Side-chain replacements in a nanobody against a RelE/ParE family toxin

An arginine in a loop of the target, a RelE/ParE family toxin from a type II toxin-antitoxin system of Enterobacterales, stood out in the modelled site, where acidic and aromatic side chains of the starting nanobody gathered around it. All structures and all changes in binding described here came from computation, not from measurement.

Target sequence: MFLVIRISWEEIAQTDREQIYLYFFERAGLLLADTMDTKFSEMAELLKVSPYAGIKARNSPDERYRKLVVPHFPFIMLYRYDEDIENIKILRILHISLSPSACEGLFLYIDVVTVWTFLF

Starting nanobody: ELQLVESGGGLVQAGGSLTVSCAASGFTDDIDVMGWSRQAPGKERELVAMIVSDGYTMYADTVEGRFTISRDNAKNTLYLQMNSLKPEDTAMYYCVALDFTVPGGRIVAEDYWGQGTQVTVSG

Structure prediction before any mutation:
């Protein structure tokens, strides 16, 4: 059997989850918010069996920093895999947007209808 | 360095169609998001459309249903098909790309811009 890699979440990543949950809850209600949050948990569980599923982040201090796109949603999970201790640390959940100067207006208006249509 | 070069702009009649293109070169395999931003004279820049590396797309309300963003990964080329054009679509259209990097262990959003291509809708 494969060894079980541990998952840990940085405090800021937990804050990211809470803010995303609130955003979807206010815009579309409990069902969408719960579904999205479950998706983040499922993606973290995927990393236990596929710790290299994300791509390497450029300009990082070393090879441990990776980015995992959440399929069909506007989010990236930034994580670090510490192979020596068999640990995945979720560092952030980032909303996929262009820089604040380029896309400030759109950044505030995730298209809930498109997300809803994909989910349901 | 990532470089973005737009083409396909021009003059078109209201109600017409136009496709603009963006050729990307450099470190294209690592780009998280590409998109189109536009700026009309005297107006703030507006993100028009974006596409995530996995194919997810988003549009500004002002263009939804009329514009289609697409990406040809084999050619590293981004497209914006614009239909049912209106005079208010007149703007400089910029190709933009976003990459999240981790210099010194801290996340940074890096953005890249092309030079722009002018789209003018008359009528």
């Amino acid at each position: 059997m494969f060894l079980v890699i541990r998952i840990s979440w940085e405090e800021i990543a937990q804050t990211d989850r809470e803010q995303i949950y609130l955003y979807f809850f206010e815009r579309a209600g409990l069902l969408l918010a719960d579904t999205m949050d479950t998706k983040f948990s499922e993606m973290a569980e995927l990393l236990k069996v596929s710790p290299y599923a994300g791509i390497k982040a450029r300009n990082s201090p070393d090879e441990r920093y990776r980015k995992l796109v959440v399929p069909h949603f506007p989010f990236i999970m930034l994580y670090r895999y510490d192979e020596d201790i068999e640990n995945i640390k979720i560092l952030r959940i980032l909303h996929i947007s262009l820089s604040p100067s380029a896309c400030e207006g759109l950044f505030l208006y995730i298209d809930v209808v498109t997300v809803w249509t994909f989910l349901f | 360095e990532l470089q973005l070069v737009e083409s396909g702009g021009g003059l078109v009649q209201a109600g017409g169609s136009l496709t603009v293109s963006c050729a990307a070169s450099g470190f294209t395999d690592d780009i998280d998001v590409m998109g189109w931003s536009r700026q009309a004279p005297g107006k703030e820049r507006e993100l028009v459309a974006m596409i995530v590396s996995d194919g997810y797309t988003m549009y500004a309300d002002t263009v939804e249903g009329r514009f289609t963003i697409s990406r040809d990964n084999a050619k590293n080329t981004l497209y914006l098909q614009m239909n049912s054009l209106k005079p208010e679509d007149t703007a400089m259209y910029y190709c933009v790309a976003l990459d999240f990097t981790v210099p010194g262990g801290r996340i940074v959003a890096e953005d890249y811009w092309g030079q722009g291509t002018q789209v003018t809708v008359s009528g």

Numbering is sequential along each chain and follows no antibody scheme. The arginine, target R58, formed salt bridges with binder D99 and E110 in CDR3, while target K67 paired with binder D32 and D99. CDR3 also covered the hydrophobic strand residues I76, L78 and L94 of the target, and CDR2 lay along target V69 to P74. Each variant was made from, and compared with, the best design so far, termed the incumbent.

In trial 1, Y56I+L98H underperformed the starting design in silico. Binder Y56 in CDR2 had rested against target H72, F73 and P74, whereas isoleucine only grazed H72. In CDR3, H98 gained a hydrogen bond to the backbone of target S97, and the pose shifted. The lost aromatic packing may have outweighed that bond, although the replacements were not tested separately.

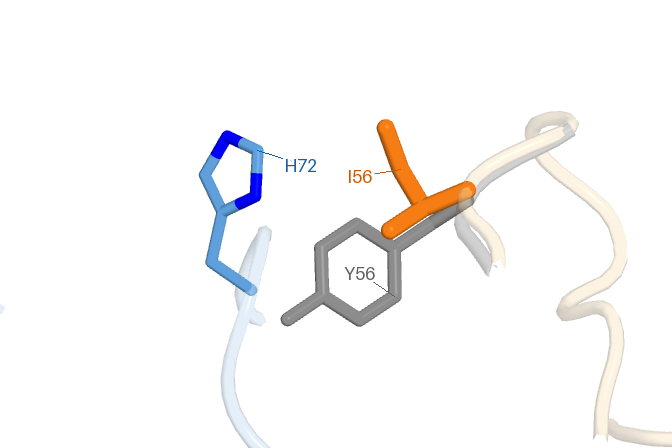
Y56I near target H72, with the old binder laid onto the new pose, the old side chain in gray, the new one in orange and the target in blue. Each close-up shows one of several predicted models, with close polar atoms joined by dashes; the text follows the consensus of the predictions, so the two can differ.

Trial 2 introduced T101I+G105D into CDR3, and predicted affinity fell sharply. Binder T101 had lain against target R58, and G105 had just reached target P61 and Y65. The variant could not be placed reliably on the target, so no new contacts were available to explain the loss.

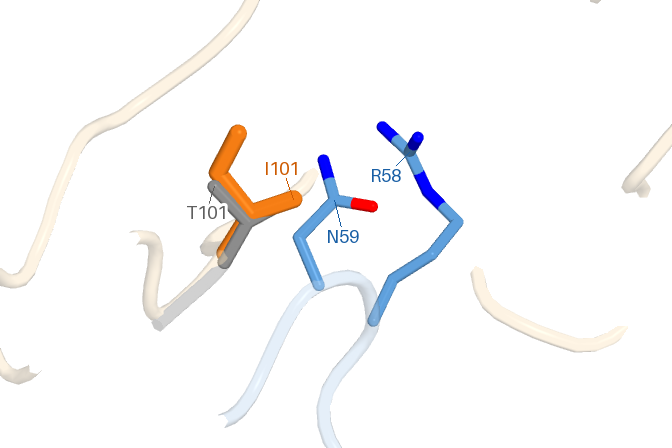
T101I beside target R58 and N59.

With F100H+T101Q in trial 3, predicted affinity dropped steeply. Binder F100 had covered target I76 and L94 while its backbone bonded to target K67, and T101 had adjoined target R58. No dependable pose emerged. A polar histidine plausibly suited that hydrophobic patch poorly, but the longer glutamine may also have contributed.

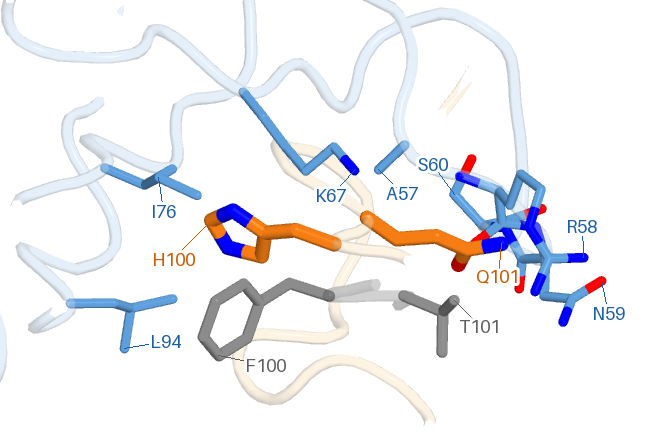
F100H+T101Q laid onto the earlier pose, near target R58, K67, I76 and L94.

The D54N+D111L variant of trial 4 outperformed the starting design in silico. In CDR2, N54 kept the contact with target V69 and exchanged a hydrogen bond to the backbone of target H72 for bonds to the backbone of V70 and F73. An amide can donate as well as accept hydrogen bonds, which may have suited this stretch. In CDR3, D111 had skimmed target S99 and S101, and L111 found no stable partner. The pose shifted, bringing binder M50 and M58 against target L98. Both replacements were carried forward in the new incumbent.

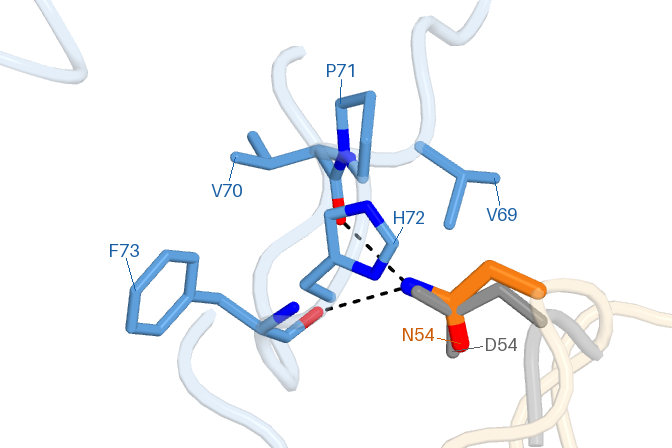
D54N alongside target V69, V70, P71, H72 and F73.

Trial 5 combined D99F+T101V, a pair expected to reduce affinity greatly. Binder D99 had bridged the positive charges of target R58 and K67, but phenylalanine only brushed R58. V101 still touched that arginine, as threonine had. In the altered pose, binder E110 and Y112 also lost their bonds to R58, although binder D30 gained a salt bridge to it. Disruption of this charged network was the likeliest cause.

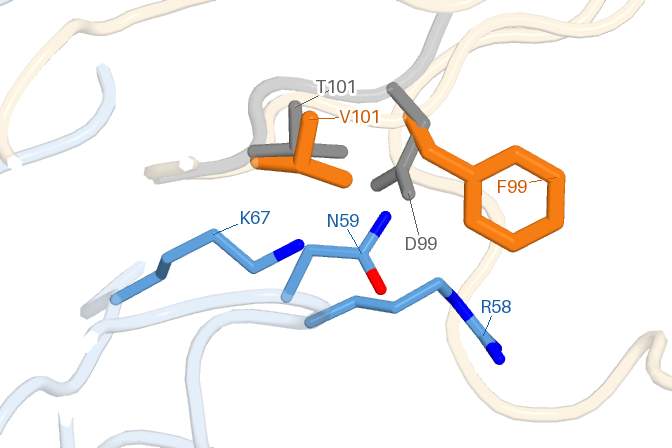
D99F+T101V with target R58, N59 and K67.

Y56H+G105Y lowered predicted affinity in trial 6. Of the tyrosine's contacts with target H72, F73 and P74, binder H56 retained only P74. Binder Y105 settled against target P61 and Y65, which glycine had scarcely reached, and the shifted CDR3 met target F120. The added packing apparently did not compensate, perhaps because coverage at position 56 had again diminished.

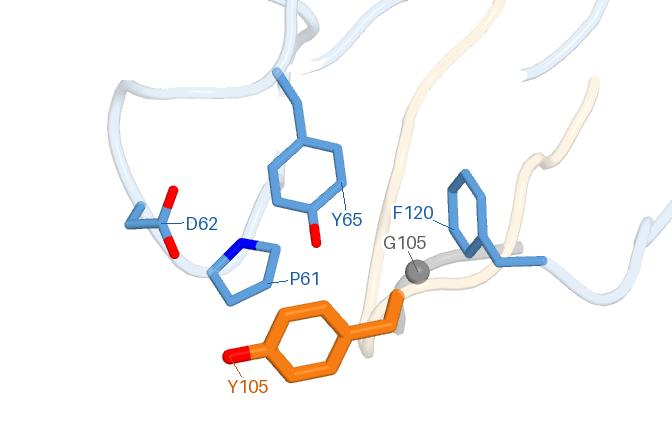
G105Y near target P61, D62, Y65 and F120.

In trial 7, F100P+G105H underperformed the incumbent in silico by a wide margin. Binder P100 preserved the backbone hydrogen bond to target K67 and the contact with L94, but gave up target I76 and I96. H105 gained a hydrogen bond to target Y65, and the pose moved. Uncovering I76 may have been costly, as may restricting the loop by adding a proline and removing a glycine.

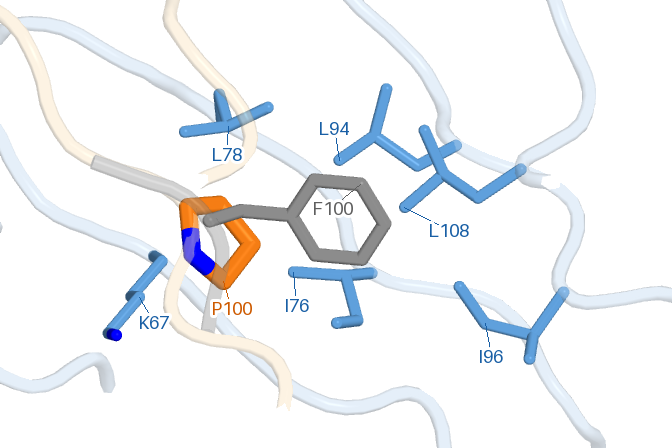
F100P among target K67, I76, L94 and I96.

Trial 8 tested Y56R+D99G, and predicted affinity fell far below that of the incumbent. The replacements removed the binder ring lying on target H72, F73 and P74 and the carboxylate paired with target R58 and K67. The variant's placement was uncertain. Either loss could have been responsible, and the added positive charge may have been unwelcome near a basic site.

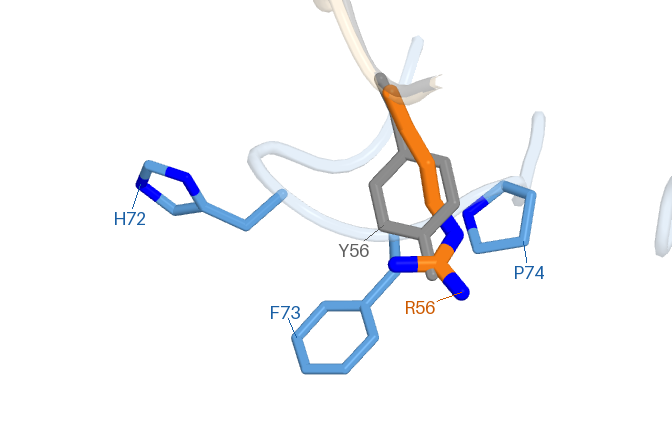
Y56R beside target H72, F73 and P74.

For V33A+F100V in trial 9, predicted affinity rose. In CDR1, V33 had pressed against target I96, whereas alanine only lightly touched I96 and L98. Binder V100 kept the backbone bond to target K67 and the contact with I76, while releasing L94 and I96. The nanobody repositioned, so that framework R45 and Y94 met target W116 and the backbone of binder L4 bonded to target T117. Smaller side chains may have permitted this seating, though neither could be credited alone. The variant became the incumbent, retaining D54N+D111L.

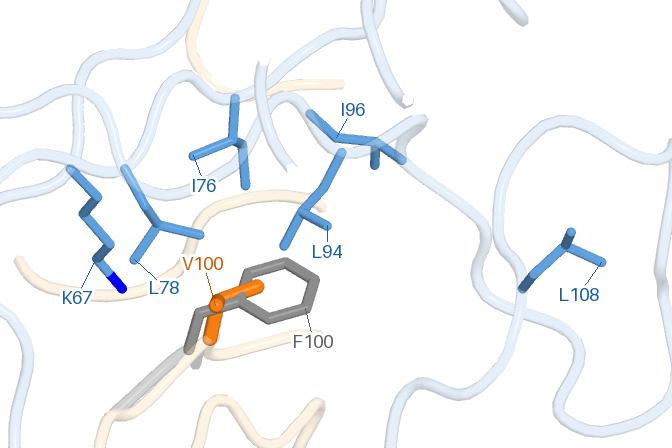
F100V among target K67, I76, L94 and I96.

V52N+L111T, in trial 10, was expected to reduce affinity severely. Binder V52 in CDR2 had contacted target I96. In the incumbent's new pose, L111 had nestled among target L98, P100 and V112, with its backbone paired to target V113 and V115. The variant yielded no trustworthy pose. Both replacements put polar groups where hydrophobic contacts had been, a plausible source of the loss.

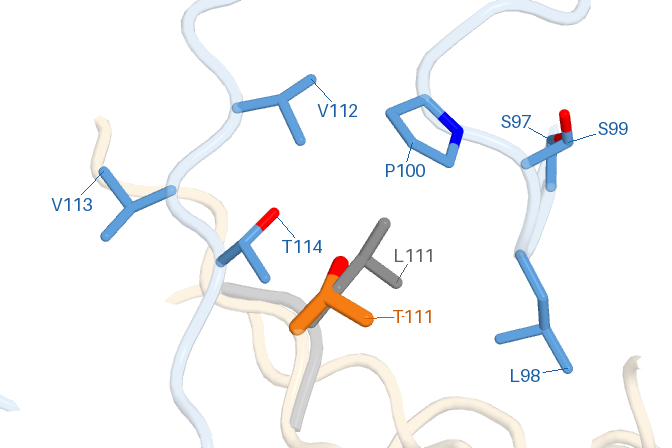
L111T laid onto the earlier pose, near target L98, P100, V112 and V113.

Trial 11 paired N54D+V102F, which strongly underperformed in silico. Binder D54 returned to bonding with the backbone of target H72 in place of V70 and F73. In CDR3, F102 kept the backbone pairing with target R58, lost A57 and added P61, L78 and L91. Framework contacts with target W116 disappeared. This trial alone could not apportion the loss between the two replacements.

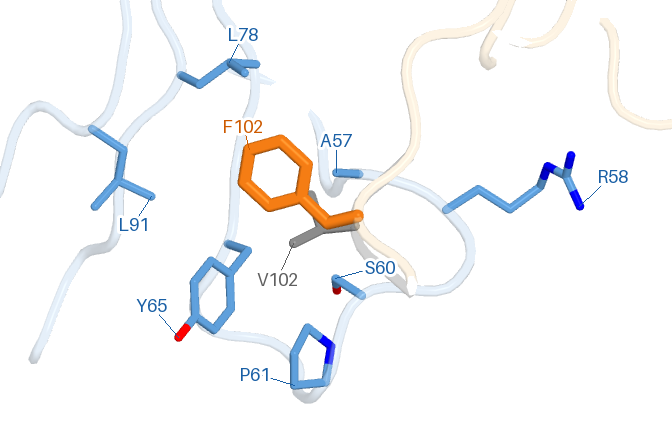
V102F with target R58, S60, P61, Y65, L78 and L91.

In trial 12, R106K+I107M left predicted affinity about the same. Binder R106 in CDR3 had formed a salt bridge with target D111, whereas lysine made no lasting contact. M107 stayed against target L78 and R92 and traded I110 for L94. The salt bridge thus appeared dispensable, unless methionine offset its loss. The incumbent was retained.

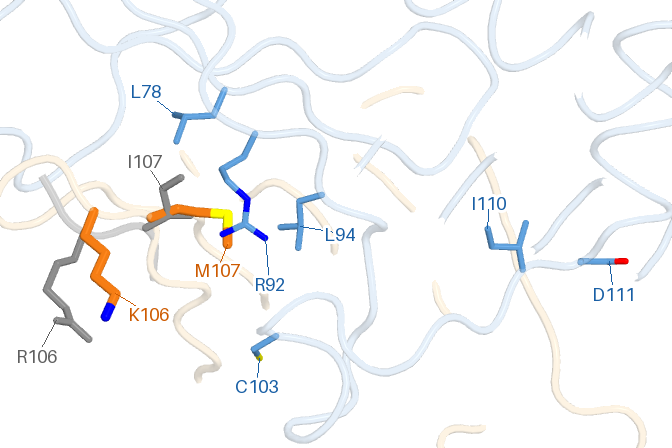
R106K+I107M near target L78, R92, L94, I110 and D111.

With N54I+I107L in trial 13, predicted affinity fell. Binder I54 touched target V69 and P71, but its hydrocarbon side chain could not reproduce the asparagine's hydrogen bonds to the target backbone. L107 preserved contacts with target L78, R92 and I110 and added L94. Since other contacts were also gained, the missing bonds at position 54 offered the more likely explanation.

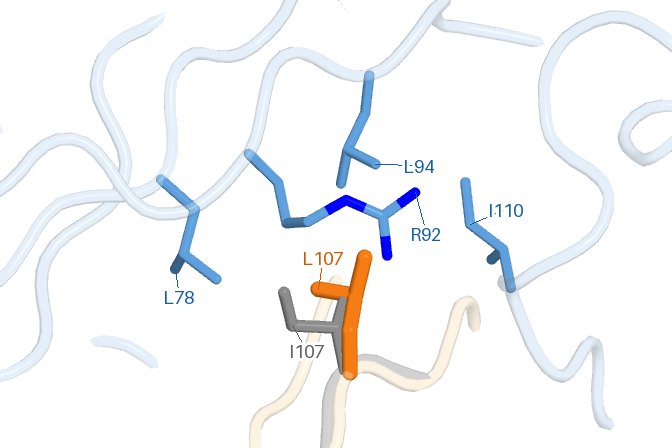
I107L against target L78, R92, L94 and I110.

The T101A+V102F variant of trial 14 performed on a par with the incumbent in silico and was not carried forward. Binder A101 still met target R58. F102 maintained the valine's contacts with target A57, R58, S60 and Y65 and extended to L78 and L91. Phenylalanine therefore seemed tolerable here, which pointed to N54D as the main liability in trial 11, although compensation by alanine could not be excluded.

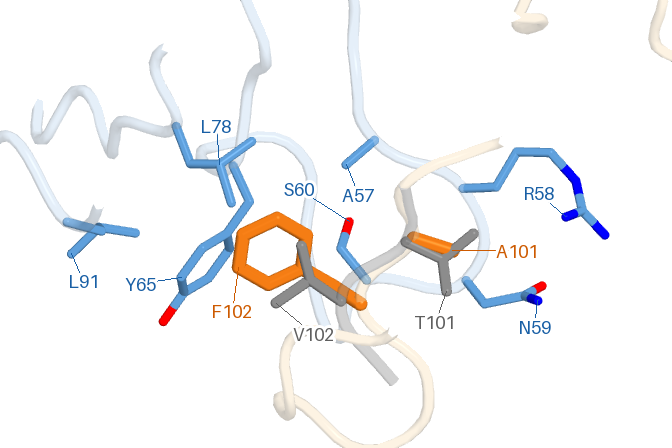
T101A+V102F with target A57, R58, S60, Y65, L78 and L91.

Trial 15 examined V52M+V100L, which underperformed in silico. Binder M52 added target P74 to its contact with I96, and L100 reached target L94 as well as I76. However, the framework lost its contacts with target W116 and T117. The extra bulk may have disturbed the seating adopted in trial 9, trading those contacts for local packing.

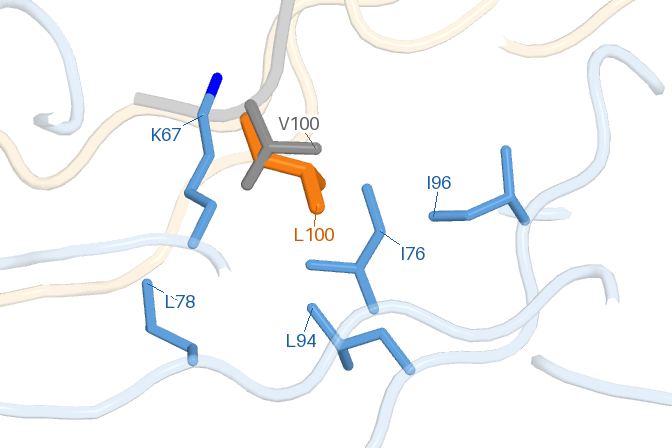
V100L among target K67, I76, L78, L94 and I96.

Y56F+V108R, in trial 16, was expected to leave affinity essentially unchanged. Binder F56 lay on target F73 and P74 just as tyrosine had, and R108 in CDR3 kept the valine's contacts with target D111 and V113. This suggested that the ring at position 56 mattered more than its hydroxyl. Neither replacement was adopted.

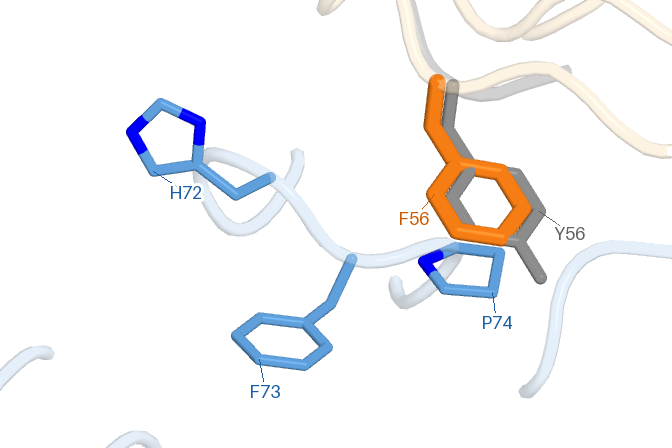
Y56F beside target H72, F73 and P74.

In trial 17, A33M+D99E produced a large fall in predicted affinity. Binder A33 had sat at the edge of target I96 and L98, and D99 had paired with target R58 and K67. The modelled complex was too uncertain to interpret. Methionine may have crowded the interface, or glutamate may have carried the same charge too far out.

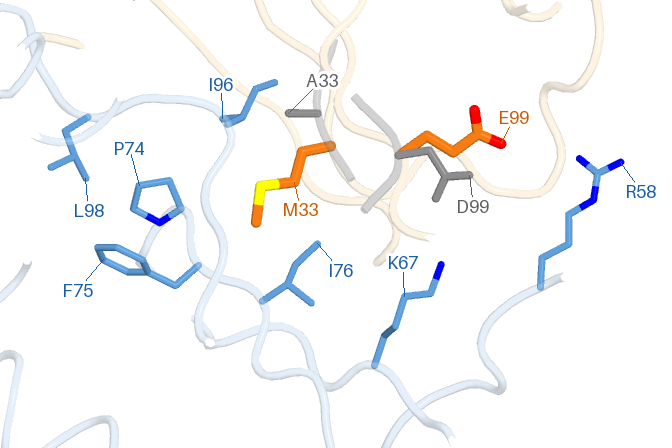
A33M+D99E near target R58, K67, I96 and L98.

The best design overall was that of trial 9, which carried V33A+D54N+F100V+D111L and far outperformed the starting nanobody in silico. Its interface was predicted with confidence and included strand-like backbone pairing of binder A109, L111 and W113 with the target segment from D111 to T117.

Final nanobody: ELQLVESGGGLVQAGGSLTVSCAASGFTDDIDAMGWSRQAPGKERELVAMIVSNGYTMYADTVEGRFTISRDNAKNTLYLQMNSLKPEDTAMYYCVALDVTVPGGRIVAELYWGQGTQVTVSG

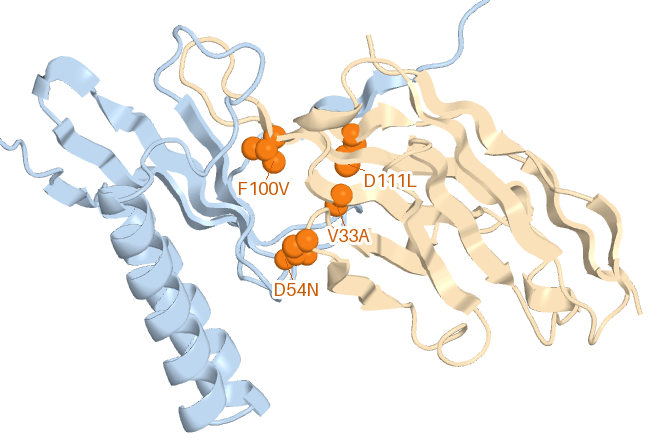
The whole final complex, with the target in pale blue, the binder in pale orange and side chains differing from the start as orange spheres.

Taken together, the predictions favored a binder that met target R58 and K67 with acidic side chains at positions 32, 99 and 110, particularly aspartate at 99. In CDR2 they favored valine at 52 against target I96, asparagine at 54 to bond with the target backbone, and tyrosine or phenylalanine at 56 over target F73 and P74. They also favored alanine at binder position 33 together with valine at 100, and leucine at 111 against target L98, P100 and V112, in a pose that brought the framework onto target W116 and T117. Binder positions 102 and 107 accepted more than one hydrophobic side chain.

Because replacements were always paired, these preferences remained inferences. The predictions disfavored variants that altered binder D99, lost the amide at 54 or the six-membered ring at 56, replaced G105, put proline or histidine at 100, or made 52 and 111 polar together. Additional local packing was not enough to raise predicted affinity when salt bridges, backbone hydrogen bonds or framework contacts were given up for it.